Engineer: The target is a Radical SAM core domain-containing protein: MNFSDRIIRPPFEARSIFLQVTSGCSHNSCKFCDYYKTTAFKISSEEEVISDLKELHDRKVTHNRVWLLSADPFGLDYERLCSIAELIRKHLPYANSIGCYARVDSLKDKSIRQLKELKKLGYNSIVFGVESCDDNLLDYMNKGYCSDDVIEQIRKMDESNMGYTFTFLNGMGGHDYGLNHAIQSAKVFNKLNPERIMINRLTIWENTPLYSKVENNIFEMPTEKECIRELMAFIDKLEIDTFIDATNNTNIIPFFGKTTNKENILDKLNDEIKRFK

The starting minibinder is: MRTRIRIYIFQNDDDGDVYFLKDVYDFVIDGDFDYDDDYIEFNGKLSEIVGYYEGYDDGKDIDIDLFVIVVDV

Predicted starting complex, target first:
Amino acid sequence: MNFSDRIIRPPFEARSIFLQVTSGCSHNSCKFCDYYKTTAFKISSEEEVISDLKELHDRKVTHNRVWLLSADPFGLDYERLCSIAELIRKHLPYANSIGCYARVDSLKDKSIRQLKELKKLGYNSIVFGVESCDDNLLDYMNKGYCSDDVIEQIRKMDESNMGYTFTFLNGMGGHDYGLNHAIQSAKVFNKLNPERIMINRLTIWENTPLYSKVENNIFEMPTEKECIRELMAFIDKLEIDTFIDATNNTNIIPFFGKTTNKENILDKLNDEIKRFK
Amino acid sequence: MRTRIRIYIFQNDDDGDVYFLKDVYDFVIDGDFDYDDDYIEFNGKLSEIVGYYEGYDDGKDIDIDLFVIVVDV
């Protein structure tokens, strides 16, 4: 298998078939992400993909879901994504579902018609690393797009009936900006139809620009209570029916549930916050 | 090869589809940890697996995180 780095995927994809079609991150300038800082961006050759698929075939792999690596496989053009799906079907007869991480702005080059065709080829349940829809935070963290881009591009997913997950990065607002981060993100998510919102907690990695800002007292990390208040504000302002997945072990209070029960979520978080500083 | 297993036990405290973390078990075994796709038996109780994480550290050690709901069957 041609893996250039450690496998990065959401917890619910851990048993998926992993296939590298890109390495590194084409953007690779976000202030908080360390996953691909040392890996040069490359598109896997068709020969490398075929070699890996033959190895998987020879192992008699029967799982039905393939997770494409790395940071933004959906950044590949439409024709390449079609070719990858055709190669998967040829070599892995039981595989009928394909997912990956994606950047929001990688949808700019995809039409609704193309997304519908990719859905027919098995692409579904794409994970978009949003992490906020507050424009000041998106700019400060150098995400490379704004909240209007999220609305414009993700509506194409809704119109194509391709399922997707959003990430929300708890603590991204820092010490004093958590409510703005939460409220602006919920406001945008309320215009869209994610099947899941995955909650991750901001972690400061030594090889990121944000680490330097924390050390120099330019960015002040939130307390645990401030993180919980940020998350409660976000959930309180959600008006859509979706699934909140806060099971990742970085979360201060791990939980999961549907937003139809958001008052129970908020009541429990409000009770639990008393145990934190 | 060693495998570190963390089992996160989620429970519903109220009449809703909301589950909060109640317990964590953390242990290490020599070799592989084998488990079914949907269920695990742990401490004499059957639990439904609602999510999991597997990580490898340079191909030597395996980390397995299981997110489960206790199901009395």

Analyst: All structures and outcomes here come from prediction, not measurement.

Engineer: The first trial is p.Asp37Trp + p.Tyr52Phe + p.Tyr53Ser. Binder loop residue Asp37 and strand residue Tyr52 contact target Arg15, while Tyr53 lies against target Arg9. How would engagement change?

Analyst: Predicted engagement is about the same, so the starting design stays. Packing replaces the polar bonds to target Arg15, and Ser53 hydrogen-bonds to target Arg9, possibly an even trade.

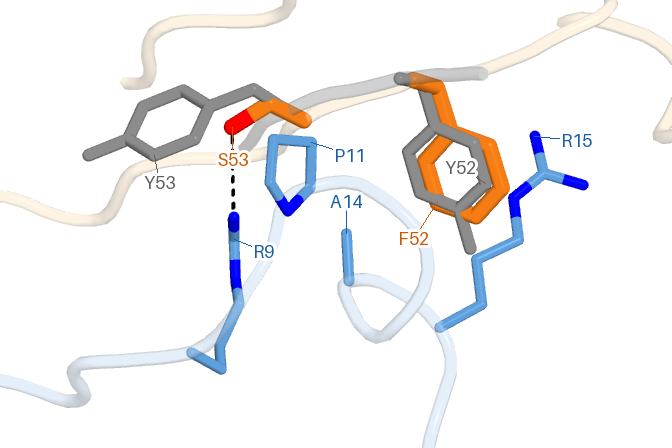
Binder p.Tyr52Phe + p.Tyr53Ser near target Arg9 and Arg15, with old side chains gray, new ones orange and target residues blue. These views use one predicted model apiece and draw its polar contacts as dashes; some don't hold up in repeat predictions, and the text doesn't count them.

Engineer: Binder strand residue Tyr8 touches target Asn249, and Tyr52 touches target Ala14 and Arg15. How does p.Tyr8Arg + p.Tyr52Arg affect the bound state?

Analyst: It is predicted to be stabilised, making this the best design so far. Arg8 hydrogen-bonds to target Thr247's backbone, perhaps outweighing repulsion between Arg52 and target Arg15.

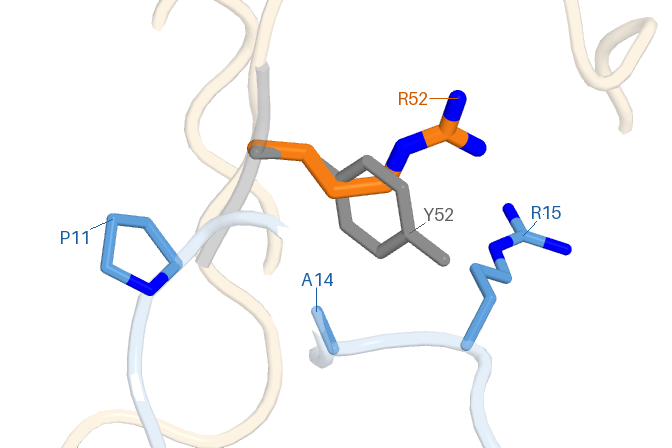
Binder p.Tyr52Arg near target Ala14 and Arg15.

Engineer: What does p.Arg52Val + p.Glu54Asp do to binding? It replaces that Arg52 and its strand neighbour Glu54, which bonds to target Arg9 and Arg15.

Analyst: It greatly enhances predicted binding, and both mutations carry forward. Val52 makes backbone hydrogen bonds with target Arg9 and Pro11, while Asp54 hardly reaches the target. Shedding a bulky, repelled side chain may let the strand settle closer.

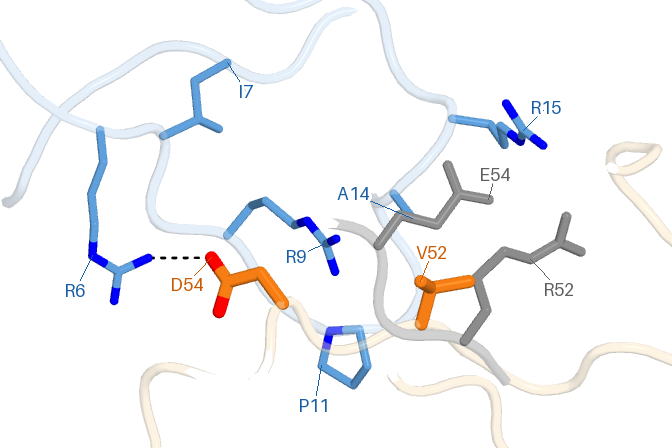
Binder p.Arg52Val + p.Glu54Asp near target Arg9, Pro11 and Arg15.

Engineer: How would p.Gly16Asn + p.Ser47Tyr + p.Phe67Val change engagement? Binder loop residue Gly16 grazes target Asn261. On the strands, Ser47 has no lasting contact and Phe67 meets target Pro11 and Thr247.

Analyst: Modelled engagement strengthens, and all three are kept. Asn16 hydrogen-bonds to target Asn261 and Asn264, while Tyr47 and Val67 make no persistent contact. The new bonds may help, though no mutation is tested alone.

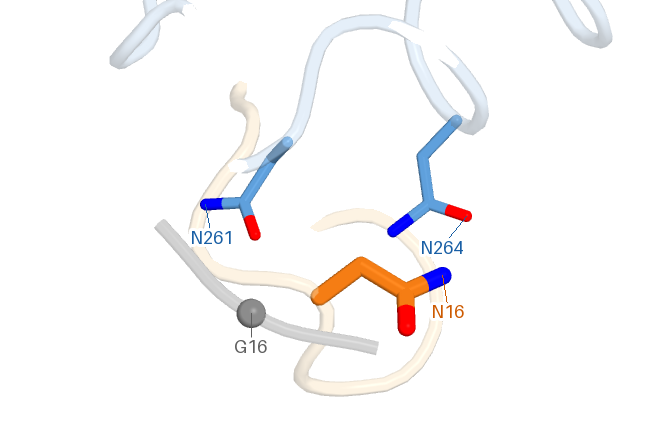
Binder p.Gly16Asn near target Asn261 and Asn264.

Engineer: Binder Val52 rests on target Ala14, and Tyr53 now packs against and hydrogen-bonds to target Thr247 and Asn248. What is the impact of p.Val52Asp + p.Tyr53Asp?

Analyst: The computed bound state is destabilised relative to the best design so far. Asp52 gains a salt bridge to target Arg9 and Asp53 bonds to target Asn249, which probably cannot repay the ring's lost packing.

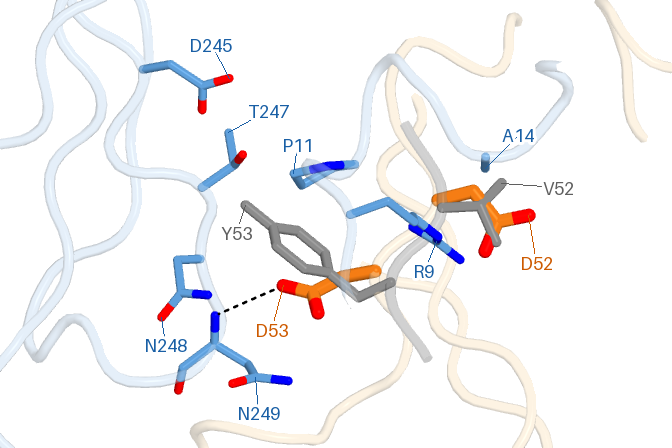
Binder p.Val52Asp + p.Tyr53Asp near target Arg9, Thr247 and Asn249.

Engineer: Explain what p.Phe10Ile + p.Gly51Ser does. On the binder's strands, Phe10 nestles against target Thr247, Pro254, Phe255 and Phe256, and Gly51 skims target Pro11.

Analyst: It impairs predicted binding. Ser51 meets target Pro11, but Ile10 loses target Pro254 and Phe255, suggesting it underfills this hydrophobic patch.

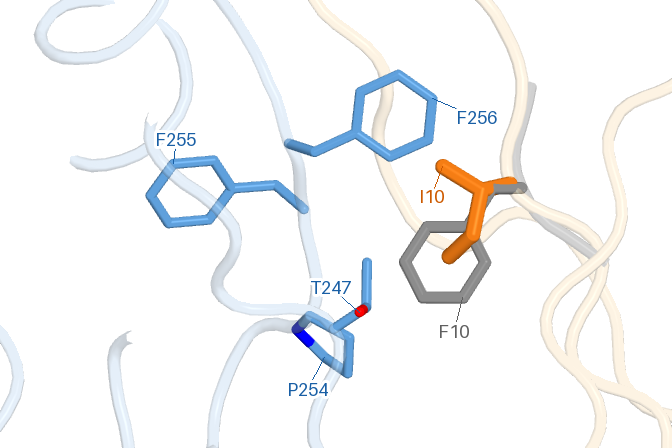
Binder p.Phe10Ile near target Pro254, Phe255 and Phe256.

Engineer: In the binder's loops, Asp36 brushes target Arg15, and Tyr56 leans on the target's Arg6 and Tyr35. Would p.Asp36Asn + p.Tyr56Arg change engagement?

Analyst: Expected engagement is essentially unchanged, so neither is kept. Arg56 forms a salt bridge with target Asp34 but sits near target Arg6, so attraction and repulsion may cancel.

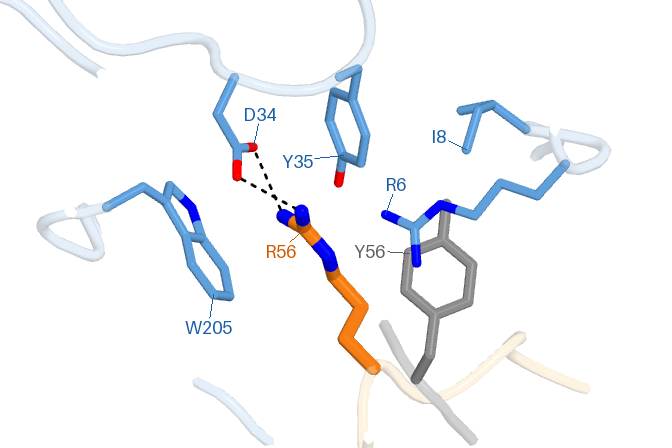
Binder p.Tyr56Arg near target Arg6, Asp34 and Trp205.

Engineer: How would you characterise p.Arg8Glu + p.Lys22Ile + p.Gly51Ala? Binder Arg8 bonds to target Thr247, strand residue Lys22 lies near target Lys268, and Gly51 grazes target Pro11.

Analyst: The modelled bound state is destabilised. Ile22 removes a like-charge pairing and Ala51 meets target Pro11, but Glu8 loses the hydrogen bond, plausibly because glutamate cannot donate one to a backbone carbonyl.

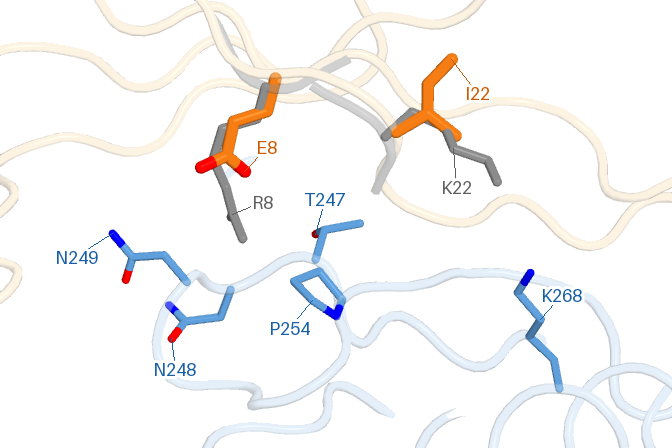
Binder p.Arg8Glu + p.Lys22Ile near target Thr247 and Lys268.

Engineer: What does p.Phe10Met + p.Val52Met + p.Ile69Leu do to binding? Binder Phe10 covers the hydrophobic patch, Val52 touches target Ala14, and strand residue Ile69 touches target Thr247.

Analyst: Predicted binding is impaired. Met52 and Leu69 preserve their contacts, but Met10 loses target Thr247 and Pro254, so a flexible chain may substitute poorly for the ring.

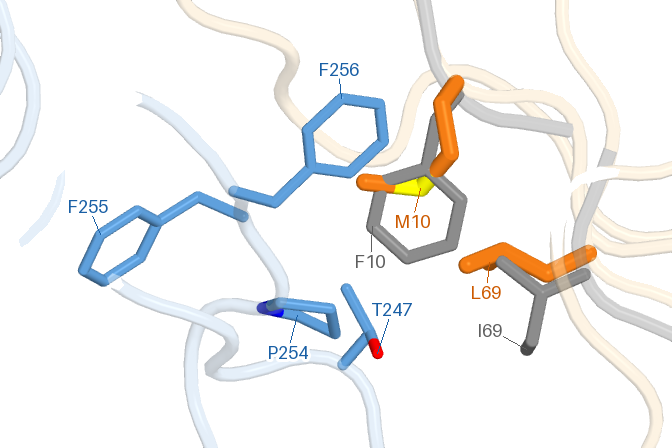
Binder p.Phe10Met + p.Ile69Leu near target Thr247 and Pro254.

Engineer: Binder loop residue Asp38 pairs with target Arg15, and Tyr53 sits against target Pro11, Thr247 and Asn248. How would p.Asp38Ile + p.Tyr53Arg alter engagement?

Analyst: Computed engagement weakens sharply. Both new side chains make only glancing contact, so losing the salt bridge and the ring's interactions together is the likely cost.

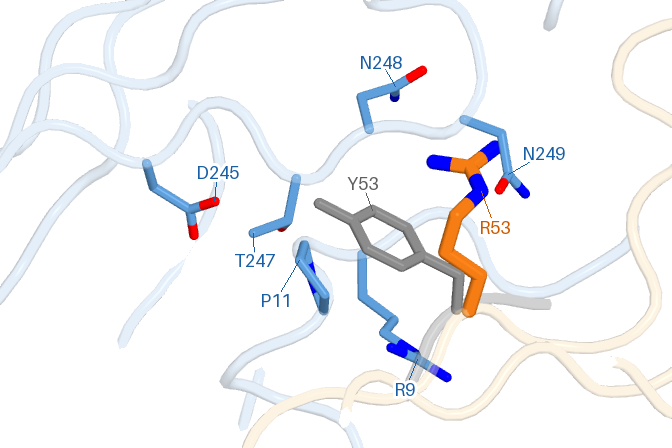
Binder p.Tyr53Arg near target Arg9, Thr247 and Asn248.

Engineer: How does p.Tyr19Leu + p.Tyr53His affect the bound state? It replaces that same Tyr53, plus binder strand residue Tyr19, which pairs backbones with target Phe256.

Analyst: It is predicted to be destabilised. Leu19 keeps the pairing. His53 still reaches target Pro11 and Asn248 but misses Thr247, perhaps because it is shorter than tyrosine.

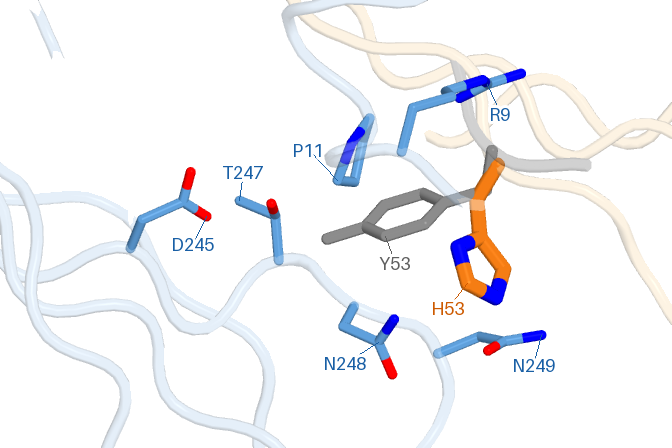
Binder p.Tyr53His near target Pro11, Thr247 and Asn248.

Engineer: Explain p.Phe10Trp + p.Val52Arg + p.Tyr56Trp. The old residues contact the target's hydrophobic patch, Ala14 and Arg6, respectively.

Analyst: Modelled binding is severely impaired. Trp10 retains the patch, Arg52 approaches the positive target Arg9, and Trp56 loses most of its packing. Repulsion and bulk may both contribute.

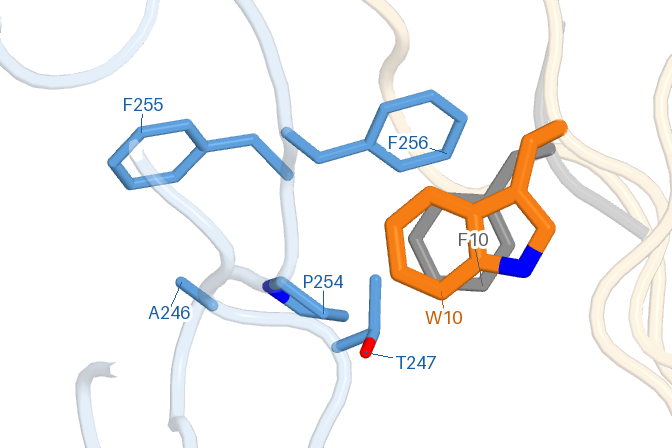
Binder p.Phe10Trp near target Pro254, Phe255 and Phe256.

Engineer: How would p.Tyr19Leu + p.Asp38Trp + p.Asp54Tyr change engagement? Binder Tyr19 lies on target Phe256, Asp38 pairs with target Arg15, and Asp54 skims target Ile7 and Arg9.

Analyst: Predicted engagement weakens greatly. Leu19 keeps its contacts and Tyr54 stays peripheral, while Trp38 trades the salt bridge for packing. That trade and contacts lost in the binder's loops may explain the drop.

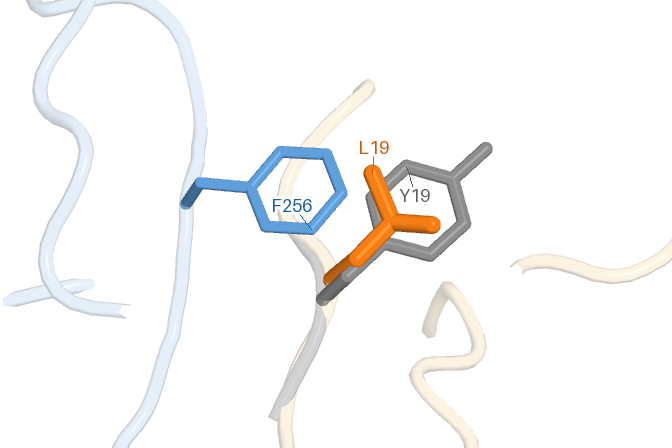
Binder p.Tyr19Leu near target Phe256.

Engineer: Binder loop residue Asp58 hydrogen-bonds to target Asn249, and Ile69 touches target Thr247. What is the impact of p.Asp58Glu + p.Ile69Lys?

Analyst: The computed bound state is roughly unaltered, and neither is kept. Glu58 loses contact and Lys69 shifts to target Phe256. The contacts don't explain why this costs so little.

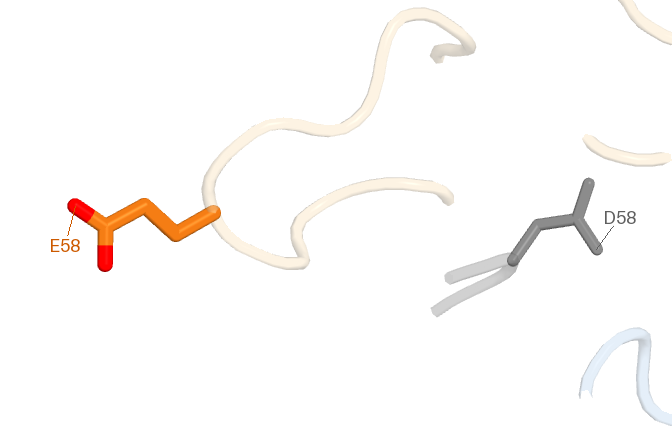
Binder p.Asp58Glu, with the old binder overlaid on the new pose and no target residue close enough to draw.

Engineer: What does p.Tyr35Ile + p.Val52Glu do to binding? The binder's loop residue Tyr35 rests on target Ala14 and Arg15, and Val52 also meets that alanine.

Analyst: It impairs expected binding. Glu52 gains a salt bridge to target Arg15, but Ile35 keeps only a backbone hydrogen bond. Lost aromatic packing or the cost of desolvating glutamate could be responsible.

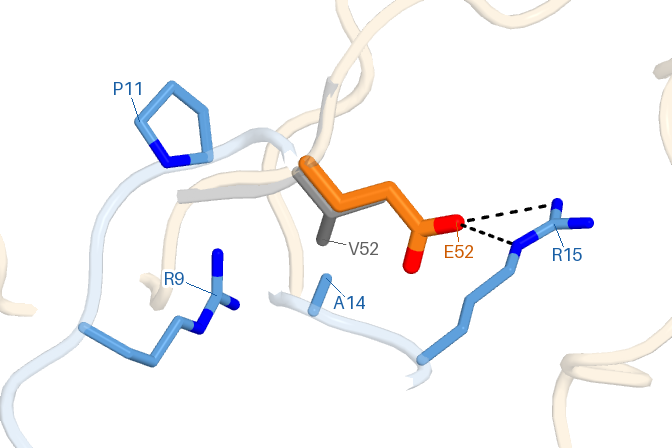
Binder p.Val52Glu near target Ala14 and Arg15.

Engineer: How would p.Phe10Ser + p.Asp58His change engagement? Binder Phe10 fills the hydrophobic patch, and Asp58 bonds to target Asn249.

Analyst: Predicted engagement is far weaker. Neither replacement holds a contact. Since an earlier trial tolerates losing Asp58's bonds, the missing ring is the likelier cause.

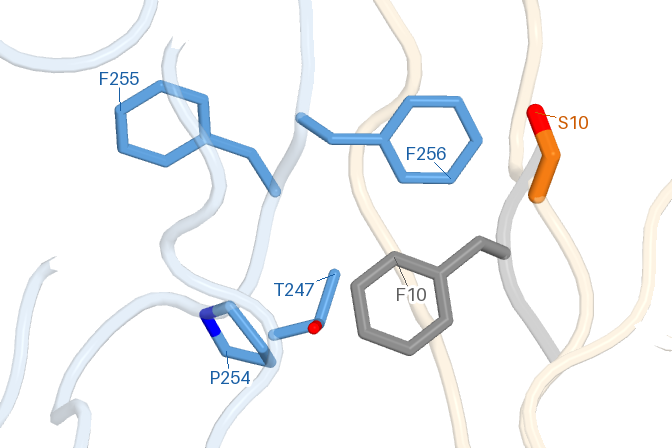
Binder p.Phe10Ser near target Pro254, Phe255 and Phe256.

Engineer: Which design is best overall?

Analyst: The fourth trial's, predicted to bind far better than the start. It carries p.Tyr8Arg + p.Gly16Asn + p.Ser47Tyr + p.Tyr52Val + p.Glu54Asp + p.Phe67Val: MRTRIRIRIFQNDDDNDVYFLKDVYDFVIDGDFDYDDDYIEFNGKLYEIVGVYDGYDDGKDIDIDLVVIVVDV

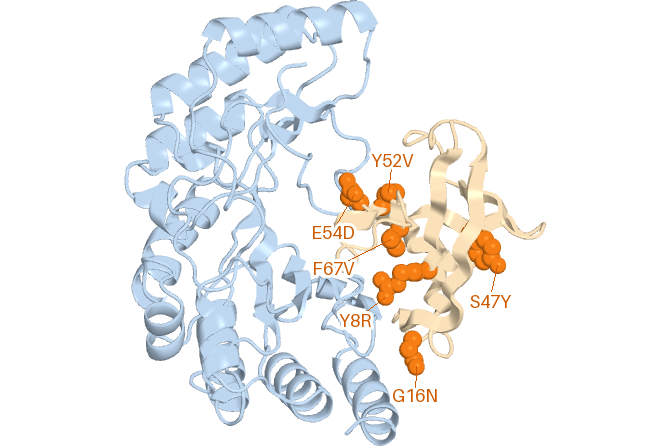
The final complex, with the target pale blue, the binder pale orange and side chains that differ from the start as orange spheres.

Engineer: What does this target want from a binder?

Analyst: The predictions favor phenylalanine at binder position 10 against target Pro254 to Phe256, beside backbone pairing from binder residues 19 and 21. They favor tyrosine at 53, which both packs and hydrogen-bonds, and compact, neutral valine at 52. Around these, they favor hydrogen bonding from binder Arg8 and Asn16, with binder Tyr35 and Asp38 holding target Arg15.

Because mutations come in groups, each preference is an inference. The predictions argue against replacing the rings at 10 and 53, putting charge or bulk at 52, or exchanging the acid at 38 for a hydrophobic side chain.